# Antibody variants against a bacterial DUF2716 domain-containing protein

Target, a bacterial DUF2716 domain-containing protein: MEIYNINLNIHYSAPQEIWDKLERLYREMPNWNHFVNGCPQWYGSDGKLIEVSIESSGLQFYAELPSEEWNEWITLFKKSATKLLGYEVGEPEDGFEFHYYN

Starting antibody Fv, numbered sequentially along each chain: VH: EVQLVQSGAEVKKPGASVKVSCKASGYTFRYYLIHWVRQAPGQGLEWIGGIQPRNGKTKYRQKFQGRVTMTADTSTSTVYMELSSLRSEDTAVYYCARLDFYSDSSSGDEPEVVWGQGTLVTVSS VL: DVQVTQSPSSLSASVGDRVTITCRSSQSPRYSSSKDPLSWYLHKPGKAPQLLIYEASKRFSGVPDRFSGSGSGTDFTLTISSLQPEDFATYYCMQTFQNIITFGQGTKVEIK

Predicted structure:
Amino acid sequence: MEIYNINLNIHYSAPQEIWDKLERLYREMPNWNHFVNGCPQWYGSDGKLIEVSIESSGLQFYAELPSEEWNEWITLFKKSATKLLGYEVGEPEDGFEFHYYN
Amino acid sequence: EVQLVQSGAEVKKPGASVKVSCKASGYTFRYYLIHWVRQAPGQGLEWIGGIQPRNGKTKYRQKFQGRVTMTADTSTSTVYMELSSLRSEDTAVYYCARLDFYSDSSSGDEPEVVWGQGTLVTVSS
Amino acid sequence: DVQVTQSPSSLSASVGDRVTITCRSSQSPRYSSSKDPLSWYLHKPGKAPQLLIYEASKRFSGVPDRFSGSGSGTDFTLTISSLQPEDFATYYCMQTFQNIITFGQGTKVEIK
């Protein structure tokens, strides 16, 4: 079990249509659980959790998971989000730039 | 099964501080925010702030910024709310609460809304 | 800061009356698809608040059918279709926005 905390290059200023698309992706990701006060969660038992918050630094993922399981999950999320949003989704620290609309 | 149990009533003089505890049970404590809400006599419900137990991150209503401190102890599943520089208008019942609304669950989860029993804090000269 | 305004501040009604309380938020929540994180509570002195309605219109378990919620975006309504003696209370709407809780100022419902 490890703790992960990363940001992705999805900016809080994105229009609602982007958040609607992301909401559909959240539900399709493995181990979907539910929204808590509008924030998506995956797992939620056996010491495993993934949750998302919207921060000025990007879309922030908090996770408690074994490293292999986390790497698979977050890689799938990045790939799916890239396809869904039409730009390369990754961590700003690794040089991935935010996409702004209008 | 989810329970929040608060410390007992307090009587304080103006200028003092009060620290109220809230012990949680029946769920994974670090996963969910705990909110603090108060009601003064003849007044409405007033949110004071909330705390994320896993990392101690807090948000406070602006009116309380600088006078309130919330902390969490994950080893005892307990949150604390400390209010300083007490005034007579701080006389109120203080509640801790989980106010969690689940949606789009495959299991159709109902909200987890649980209130502590309340702690009366009386500030009198 | 989000502001939540309830109307009226108080009302008097008789048993059997239809009661309508409104709640207006200064902002719609962002970052959620069409979900409305607005709830309604009943509060009596000396007791913790009781949840009636969540997600604007969903009735909580055990809440009588006479309670209903409606509205979306910034404008919301709680309706009690036939007021009962036990419905004497103060009613609050509550909105969650970015883990900040905002209560309306409350509506006191009194029997004539």
């Amino acid at each position: 079990m490890e703790i992960y905390n990363i940001n992705l290059n999805i900016h809080y200023s994105a229009p609602q249509e982007i958040w609607d698309k992301l909401e559909r992706l959240y539900r399709e990701m493995p181990n979907w659980n539910h929204f808590v006060n509008g924030c998506p969660q995956w797992y939620g038992s056996d010491g495993k959790l993934i949750e998302v918050s919207i921060e000025s630094s990007g879309l922030q993922f908090y996770a408690e998971l074994p490293s292999e399981e986390w790497n698979e999950w977050i890689t799938l999320f990045k790939k799916s989000a890239t396809k869904l949003l039409g730009y390369e989704v990754g961590e700003p620290e690794d040089g991935f730039e935010f996409h702004y609309y209008n | 099964e989810v329970q929040l149990v608060q410390s007992g009533a307090e009587v304080k003089k103006p200028g003092a501080s009060v620290k109220v505890s809230c012990k949680a049970s029946g769920y994974t404590f670090r996963y969910y925010l705990i909110h603090w809400v108060r009601q003064a006599p003849g007044q409405g419900l007033e949110w004071i702030g909330g705390i994320q137990p896993r990392n101690g991150k807090t948000k406070y209503r602006q009116k309380f910024q600088g006078r309130v401190t919330m902390t969490a102890d994950t080893s005892t599943s307990t949150v604390y709310m400390e209010l300083s520089s007490l005034r007579s208008e701080d006389t109120a019942v203080y509640y801790c609460a989980r106010l969690d609304f689940y949606s789009d669950s495959s299991s159709g989860d109902e909200p987890e809304v649980v209130w502590g029993q309340g702690t009366l804090v009386t500030v009198s000269s | 800061d989000v502001q939540v305004t309830q109307s009226p501040s108080s009302l008097s009604a008789s048993v059997g009356d239809r009661v309508t309380i409104t709640c207006r938020s200064s902002q719609s929540p962002r970052y959620s698809s069409s979900k409305d994180p607005l709830s309604w509570y009943l509060h009596k002195p000396g007791k913790a608040p009781q949840l009636l309605i969540y997600e604007a219109s969903k009735r909580f378990s055990g809440v009588p059918d006479r309670f209903s919620g409606s509205g979306s975006g910034t404008d919301f309504t709680l309706t009690i279709s036939s007021l009962q003696p036990e419905d004497f209370a103060t009613y609050y709407c509550m909105q969650t926005f970015q883990n900040i809780i905002t209560f309306g100022q409350g509506t006191k419902v009194e029997i004539k």

All structures and binding effects here are computed predictions, not measurements.

## Around target Asn37, Glu23 and Glu55

Suppose someone makes the swaps heavy-chain Leu99→Phe + light-chain Thr96→Ile. Is that a predicted upgrade over the starting design?

Result: Yes, a predicted upgrade, and this variant becomes the reference, the design that later swaps build on and must beat. Heavy-chain residue 99, in CDR-H3, keeps its backbone hydrogen bond to target Asn37. Light-chain residue 96, in CDR-L3, rests against that same loop residue before and after. These contacts cannot tell us which swap helps.

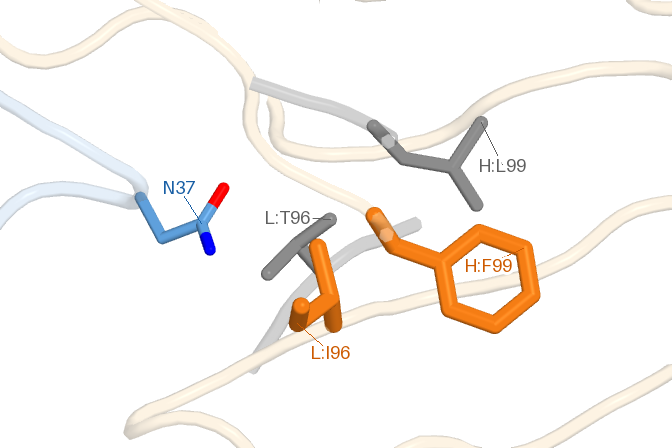
Heavy-chain Leu99→Phe + light-chain Thr96→Ile beside target Asn37, with old side chains gray, new ones orange and target residues blue. Each close-up shows one of several predicted models, with close polar atoms joined by dashes; a bond that most other predictions lack is treated as absent in the text.

Does light-chain Ser33→Pro improve the fit with the target?

Result: No, predicted binding worsens, and the reference stands. This CDR-L1 serine hydrogen-bonds to Glu23, on a target helix, through its backbone and side chain. Proline lies against target Glu23, Phe35 and Gly38, but it has neither a hydroxyl nor a backbone NH to donate, which probably accounts for the loss.

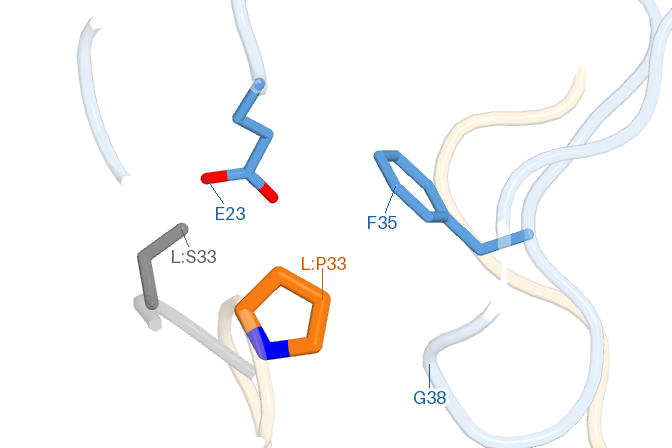
Light-chain Ser33→Pro near target Glu23, Phe35 and Gly38, with the old binder laid onto the new pose.

In the model, does heavy-chain Lys57→Ala tighten or loosen the complex?

Result: Neither; the modelled complex holds about as well, and lysine stays. In CDR-H2, it forms a salt bridge with target Glu55 and a hydrogen bond to Gln60, while alanine makes no lasting contact. Such polar links may add little because water competes for them.

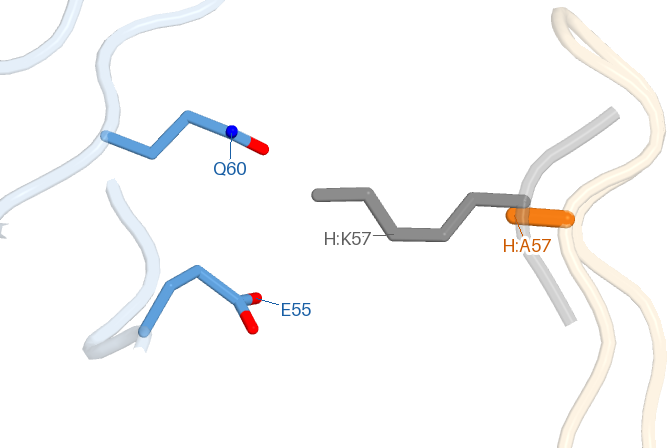
Heavy-chain Lys57→Ala with target Glu55 and Gln60.

Would the light-chain Ser33→Tyr variant be a stronger or a weaker candidate?

Result: Much weaker, by prediction, so it is set aside. Tyrosine keeps the backbone hydrogen bond to target Glu23 and leans on Glu23 and Phe35, but the side-chain hydrogen bond disappears. Its hydroxyl, at the far end of a ring, may be poorly placed to reach the carboxylate.

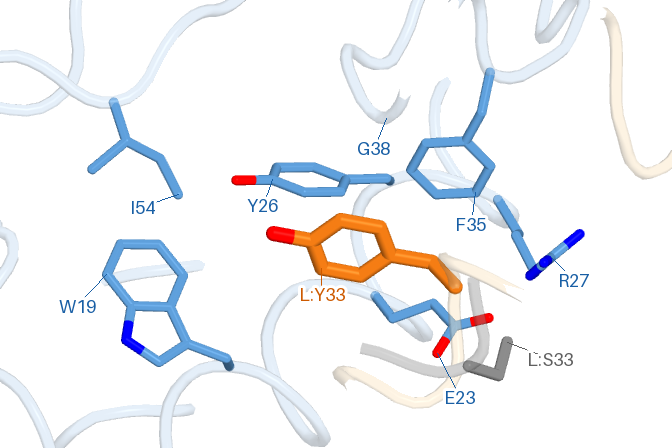
Light-chain Ser33→Tyr among target residues including Glu23, Arg27 and Phe35.

Should we worry that heavy-chain Phe99→Leu might wreck binding?

Result: No, it is expected to enhance binding, and this variant becomes the reference. Either residue bonds to target Asn37 through its backbone, so that contact does not explain the preference. The design now differs from the start only by light-chain Thr96→Ile, which isolates that swap as helpful. Isoleucine's larger, nonpolar side chain may fit more snugly against target Asn37.

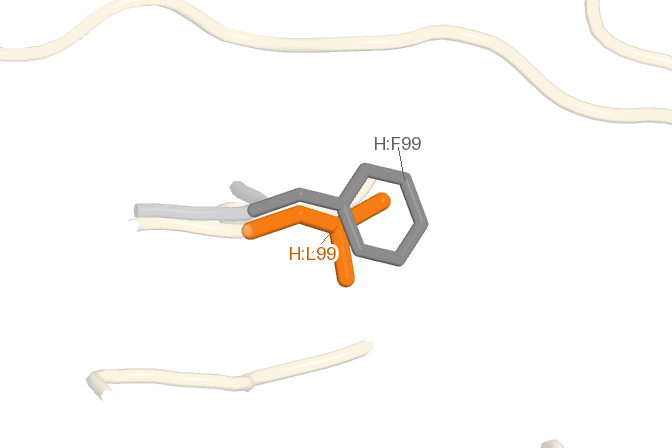
Heavy-chain Phe99→Leu, with no target residue close enough to be drawn.

## Target Glu23 and the strands bearing Phe35 and Tyr62

Suppose someone swaps in light-chain Ser33→His. Is that an upgrade?

Result: No, the prediction is more of a wash, and serine stays. Histidine gives up the backbone bond to target Glu23, but its side chain hydrogen-bonds to Glu23 and Arg27. Set beside proline and tyrosine, this suggests that a side-chain bond to the glutamate matters more here than small size.

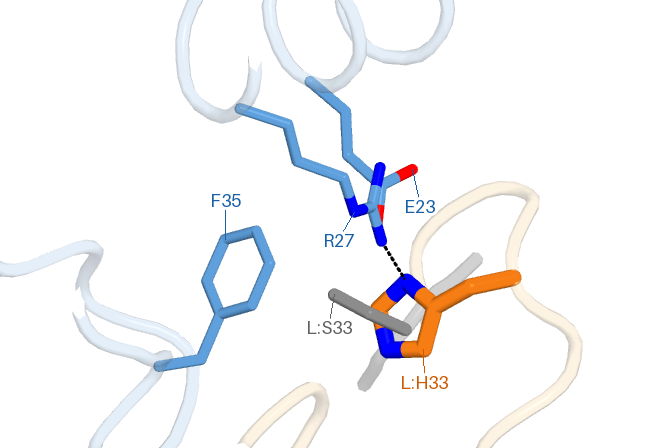
Light-chain Ser33→His with target Glu23, Arg27 and Phe35.

Does heavy-chain Ser103→Tyr improve complementarity at the interface?

Result: No, computed binding worsens, so the swap is dropped. This CDR-H3 position pairs backbone to backbone with Phe35 on a target strand. Tyrosine preserves that hydrogen bond and adds packing against Phe35, while light-chain Asn99 loses its packing against target Asn37. The ring may disturb the surrounding fit more than its added contact repays.

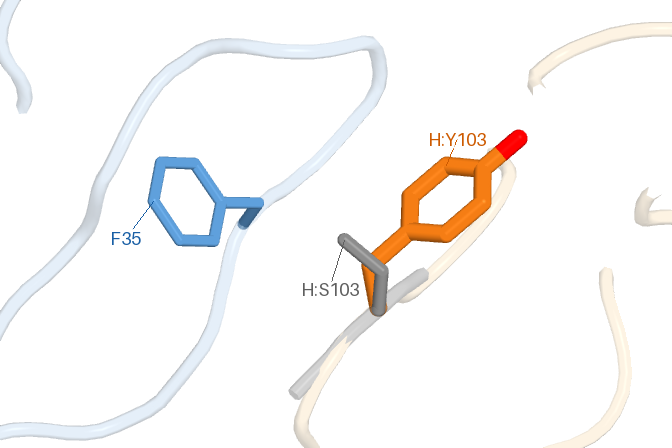
Heavy-chain Ser103→Tyr beside target Phe35.

Does heavy-chain Arg54→Glu tighten or loosen the modelled complex?

Result: Neither; predicted binding is about the same, and arginine is retained. Reversing this CDR-H2 charge removes a salt bridge with target Glu51, though glutamate still rests on Tyr62. The bridge may be dispensable, or new contacts may offset it: light-chain Ser33 reaches target Arg27, and light-chain Phe97 meets target Ile54.

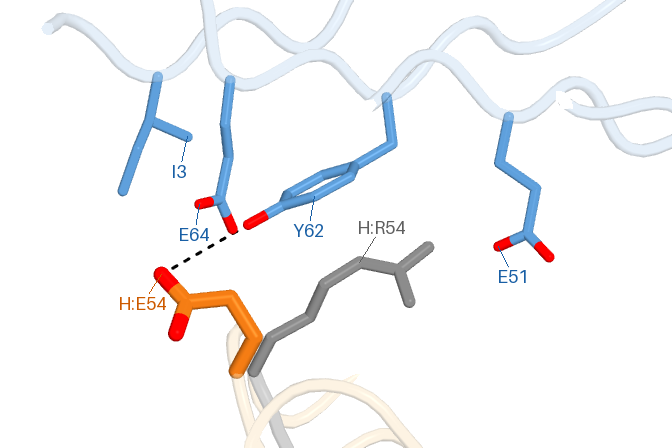
Heavy-chain Arg54→Glu with target Ile3, Glu51, Tyr62 and Glu64.

## The light-chain loops and CDR-H1

Would light-chain Tyr31→Phe make a stronger or a weaker candidate?

Result: Far weaker in the model, and the reference is unchanged. This CDR-L1 tyrosine nestles among target Trp19, Glu23, Tyr26, Gly38 and Ile54, and hydrogen-bonds to Tyr26. Phenylalanine retains only the Gly38 contact, and light-chain Ser33 loses its side-chain bond to target Glu23. Since the swap removes just a hydroxyl, that group probably holds the ring in place.

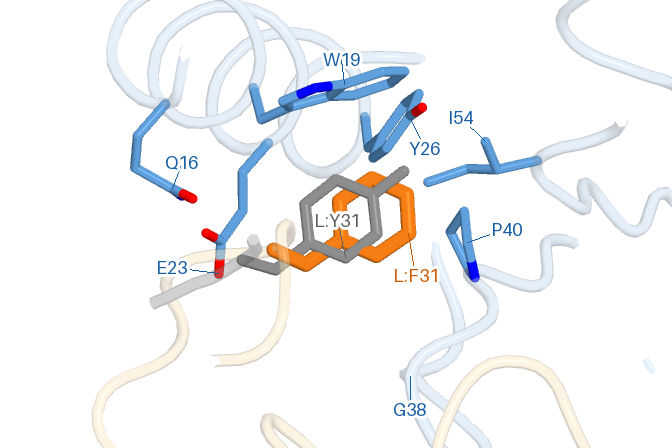
Light-chain Tyr31→Phe among target residues including Trp19, Glu23, Tyr26, Gly38 and Ile54.

Is there reason to fear for binding with heavy-chain Tyr31→Val + light-chain Asn99→Ser?

Result: Yes, binding is predicted to worsen greatly, and neither swap is kept. In the reference, the CDR-H1 tyrosine touches target Leu49, and the CDR-L3 asparagine sits against target Asn37 and hydrogen-bonds to it. The variant cannot be placed reliably on the target, so its contacts are unknown, and neither swap can be blamed alone.

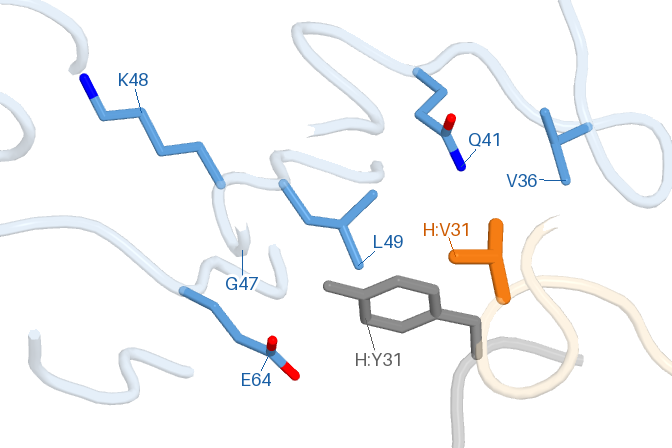
The heavy-chain Tyr31→Val site, with target residues including Val36, Leu49 and Glu64.

Suppose the swap is light-chain Phe97→Leu. Would binding get an upgrade?

Result: No, it comes out roughly even in the prediction, so phenylalanine remains. Its CDR-L3 ring lies against target Gly38, whereas leucine only grazes Asn37 and Gly38. An aromatic ring therefore seems optional at this spot on the target loop.

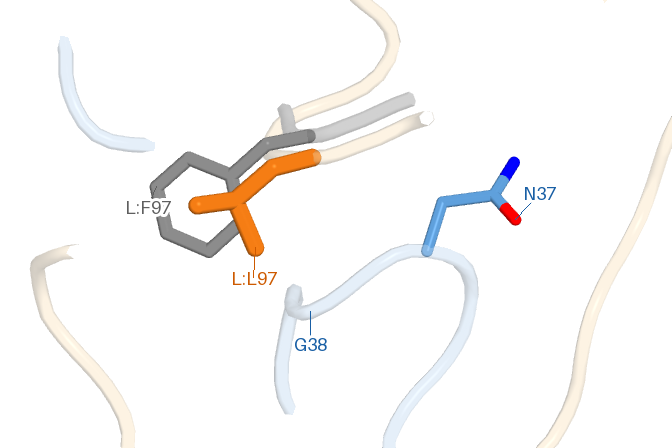
Light-chain Phe97→Leu beside target Asn37 and Gly38.

Does light-chain Ser32→Thr make the interface more complementary?

Result: No, predicted binding worsens sharply, and serine stays. This CDR-L1 residue hydrogen-bonds to target Glu23 through its backbone and hydroxyl. Threonine contacts target Phe35 instead, and light-chain Gln98 loses its bond to the backbone of target Ile54. Threonine also has a hydroxyl, but its extra methyl group may prevent the geometry that serine adopts.

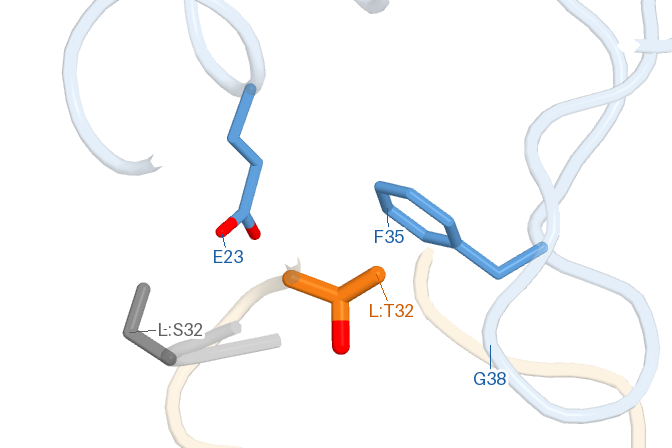
Light-chain Ser32→Thr near target Glu23, Phe35 and Gly38, with the old binder laid onto the new pose.

In the model, does light-chain Arg30→Phe + light-chain Asn99→Val tighten or loosen the complex?

Result: It loosens the modelled complex, and the pair is discarded. The CDR-L1 arginine hydrogen-bonds to the backbone of target Tyr12 and Ala14 and lies against Trp19. Phenylalanine keeps only the position's own backbone bond to target Gln16. Valine, meanwhile, loses the asparagine's hold on target Asn37, and light-chain Ser33 stops bonding to target Glu23. Losing polar side chains is a plausible cause, but each swap's share is unknown.

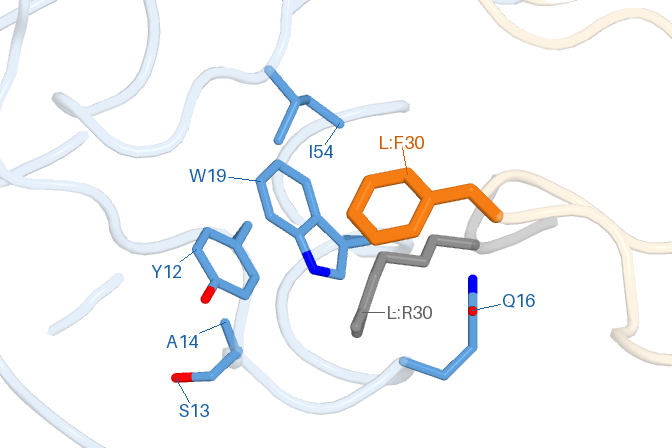
The light-chain Arg30→Phe site, with target residues including Tyr12, Ala14, Gln16 and Trp19.

## The heavy chain at target Leu49 and Arg27

Is the heavy-chain Tyr31→Ser variant a stronger or a weaker candidate?

Result: Stronger, according to the prediction, and it becomes the reference. Tyrosine's contact with target Leu49 goes, and serine finds no steady partner. Elsewhere, heavy-chain Asn55 meets target Tyr62, light-chain Ser33 bonds to target Arg27, and light-chain Phe97 reaches target Ile54. Heavy-chain Arg54 loses its bridge to target Glu51, and heavy-chain Asp100 its packing against target Val36.

A small polar residue may let the antibody settle differently. The earlier valine variant also changed light-chain Asn99, so it is no clean test of size here.

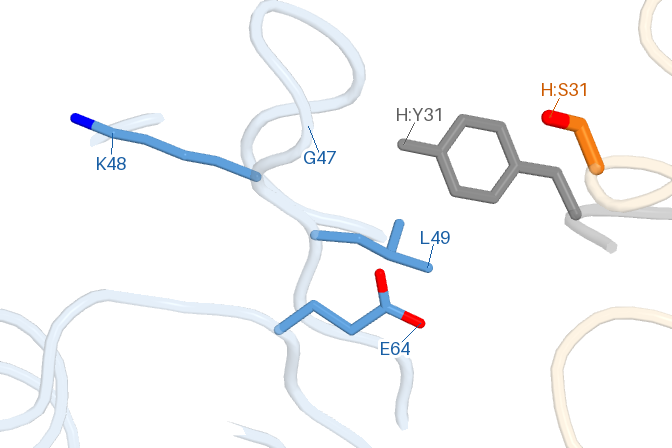
Heavy-chain Tyr31→Ser with target Gly47, Lys48, Leu49 and Glu64.

Should we worry that heavy-chain Asp104→Tyr might spoil binding?

Result: No, it seems to leave predicted binding alone, and the reference keeps aspartate. This CDR-H3 residue forms a salt bridge with target Arg27, hydrogen-bonds to Trp32 and touches Phe35. Tyrosine keeps only the Phe35 contact, and light-chain Ser32 loses its side-chain bond to target Glu23. The contacts do not explain why these losses cost so little.

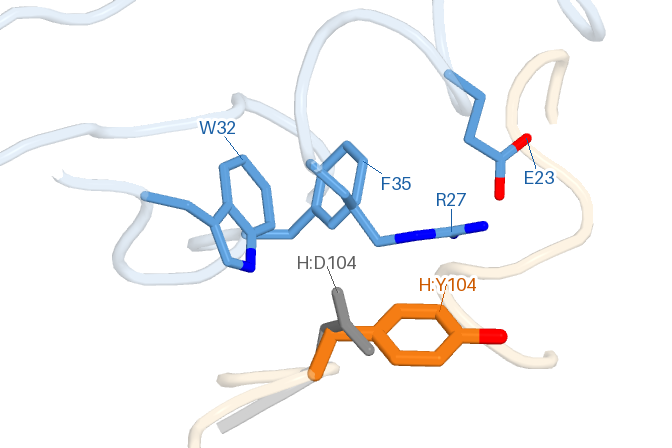
Heavy-chain Asp104→Tyr with target Glu23, Arg27, Trp32 and Phe35.

## The whole interface

The best design in the series carries heavy-chain Tyr31→Ser + light-chain Thr96→Ile. It is predicted to bind far better than the start, and its interface is modelled with confidence.

Its sequence: VH: EVQLVQSGAEVKKPGASVKVSCKASGYTFRSYLIHWVRQAPGQGLEWIGGIQPRNGKTKYRQKFQGRVTMTADTSTSTVYMELSSLRSEDTAVYYCARLDFYSDSSSGDEPEVVWGQGTLVTVSS VL: DVQVTQSPSSLSASVGDRVTITCRSSQSPRYSSSKDPLSWYLHKPGKAPQLLIYEASKRFSGVPDRFSGSGSGTDFTLTISSLQPEDFATYYCMQIFQNIITFGQGTKVEIK

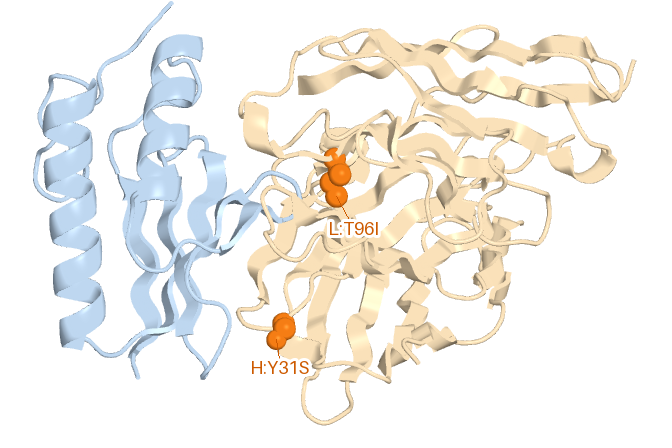
The final complex, with the target pale blue, the antibody pale orange and the side chains that differ from the start as orange spheres.

The predictions favor a precise polar fit between CDR-L1 and the target's helical surface. That means light-chain Tyr31 with its hydroxyl on target Tyr26, and light-chain Ser32 and Ser33 bonding to target Glu23, with histidine tolerated at position 33. At target Asn37, they favor nonpolar light-chain Ile96 and prefer leucine to phenylalanine at heavy-chain 99. Small serines are preferred to tyrosines at heavy-chain 31 and at heavy-chain 103, where the backbone pairs with target Phe35.

Polar light-chain Arg30 and Asn99 look worth keeping, though they are changed only in paired swaps. The salt bridges of heavy-chain Arg54, Lys57 and Asp104, and the ring of light-chain Phe97, each seem replaceable on their own. The predictions argue against proline or tyrosine at light-chain 33, and against even conservative swaps beside it: phenylalanine at light-chain 31 and threonine at light-chain 32 each carry a large computed cost.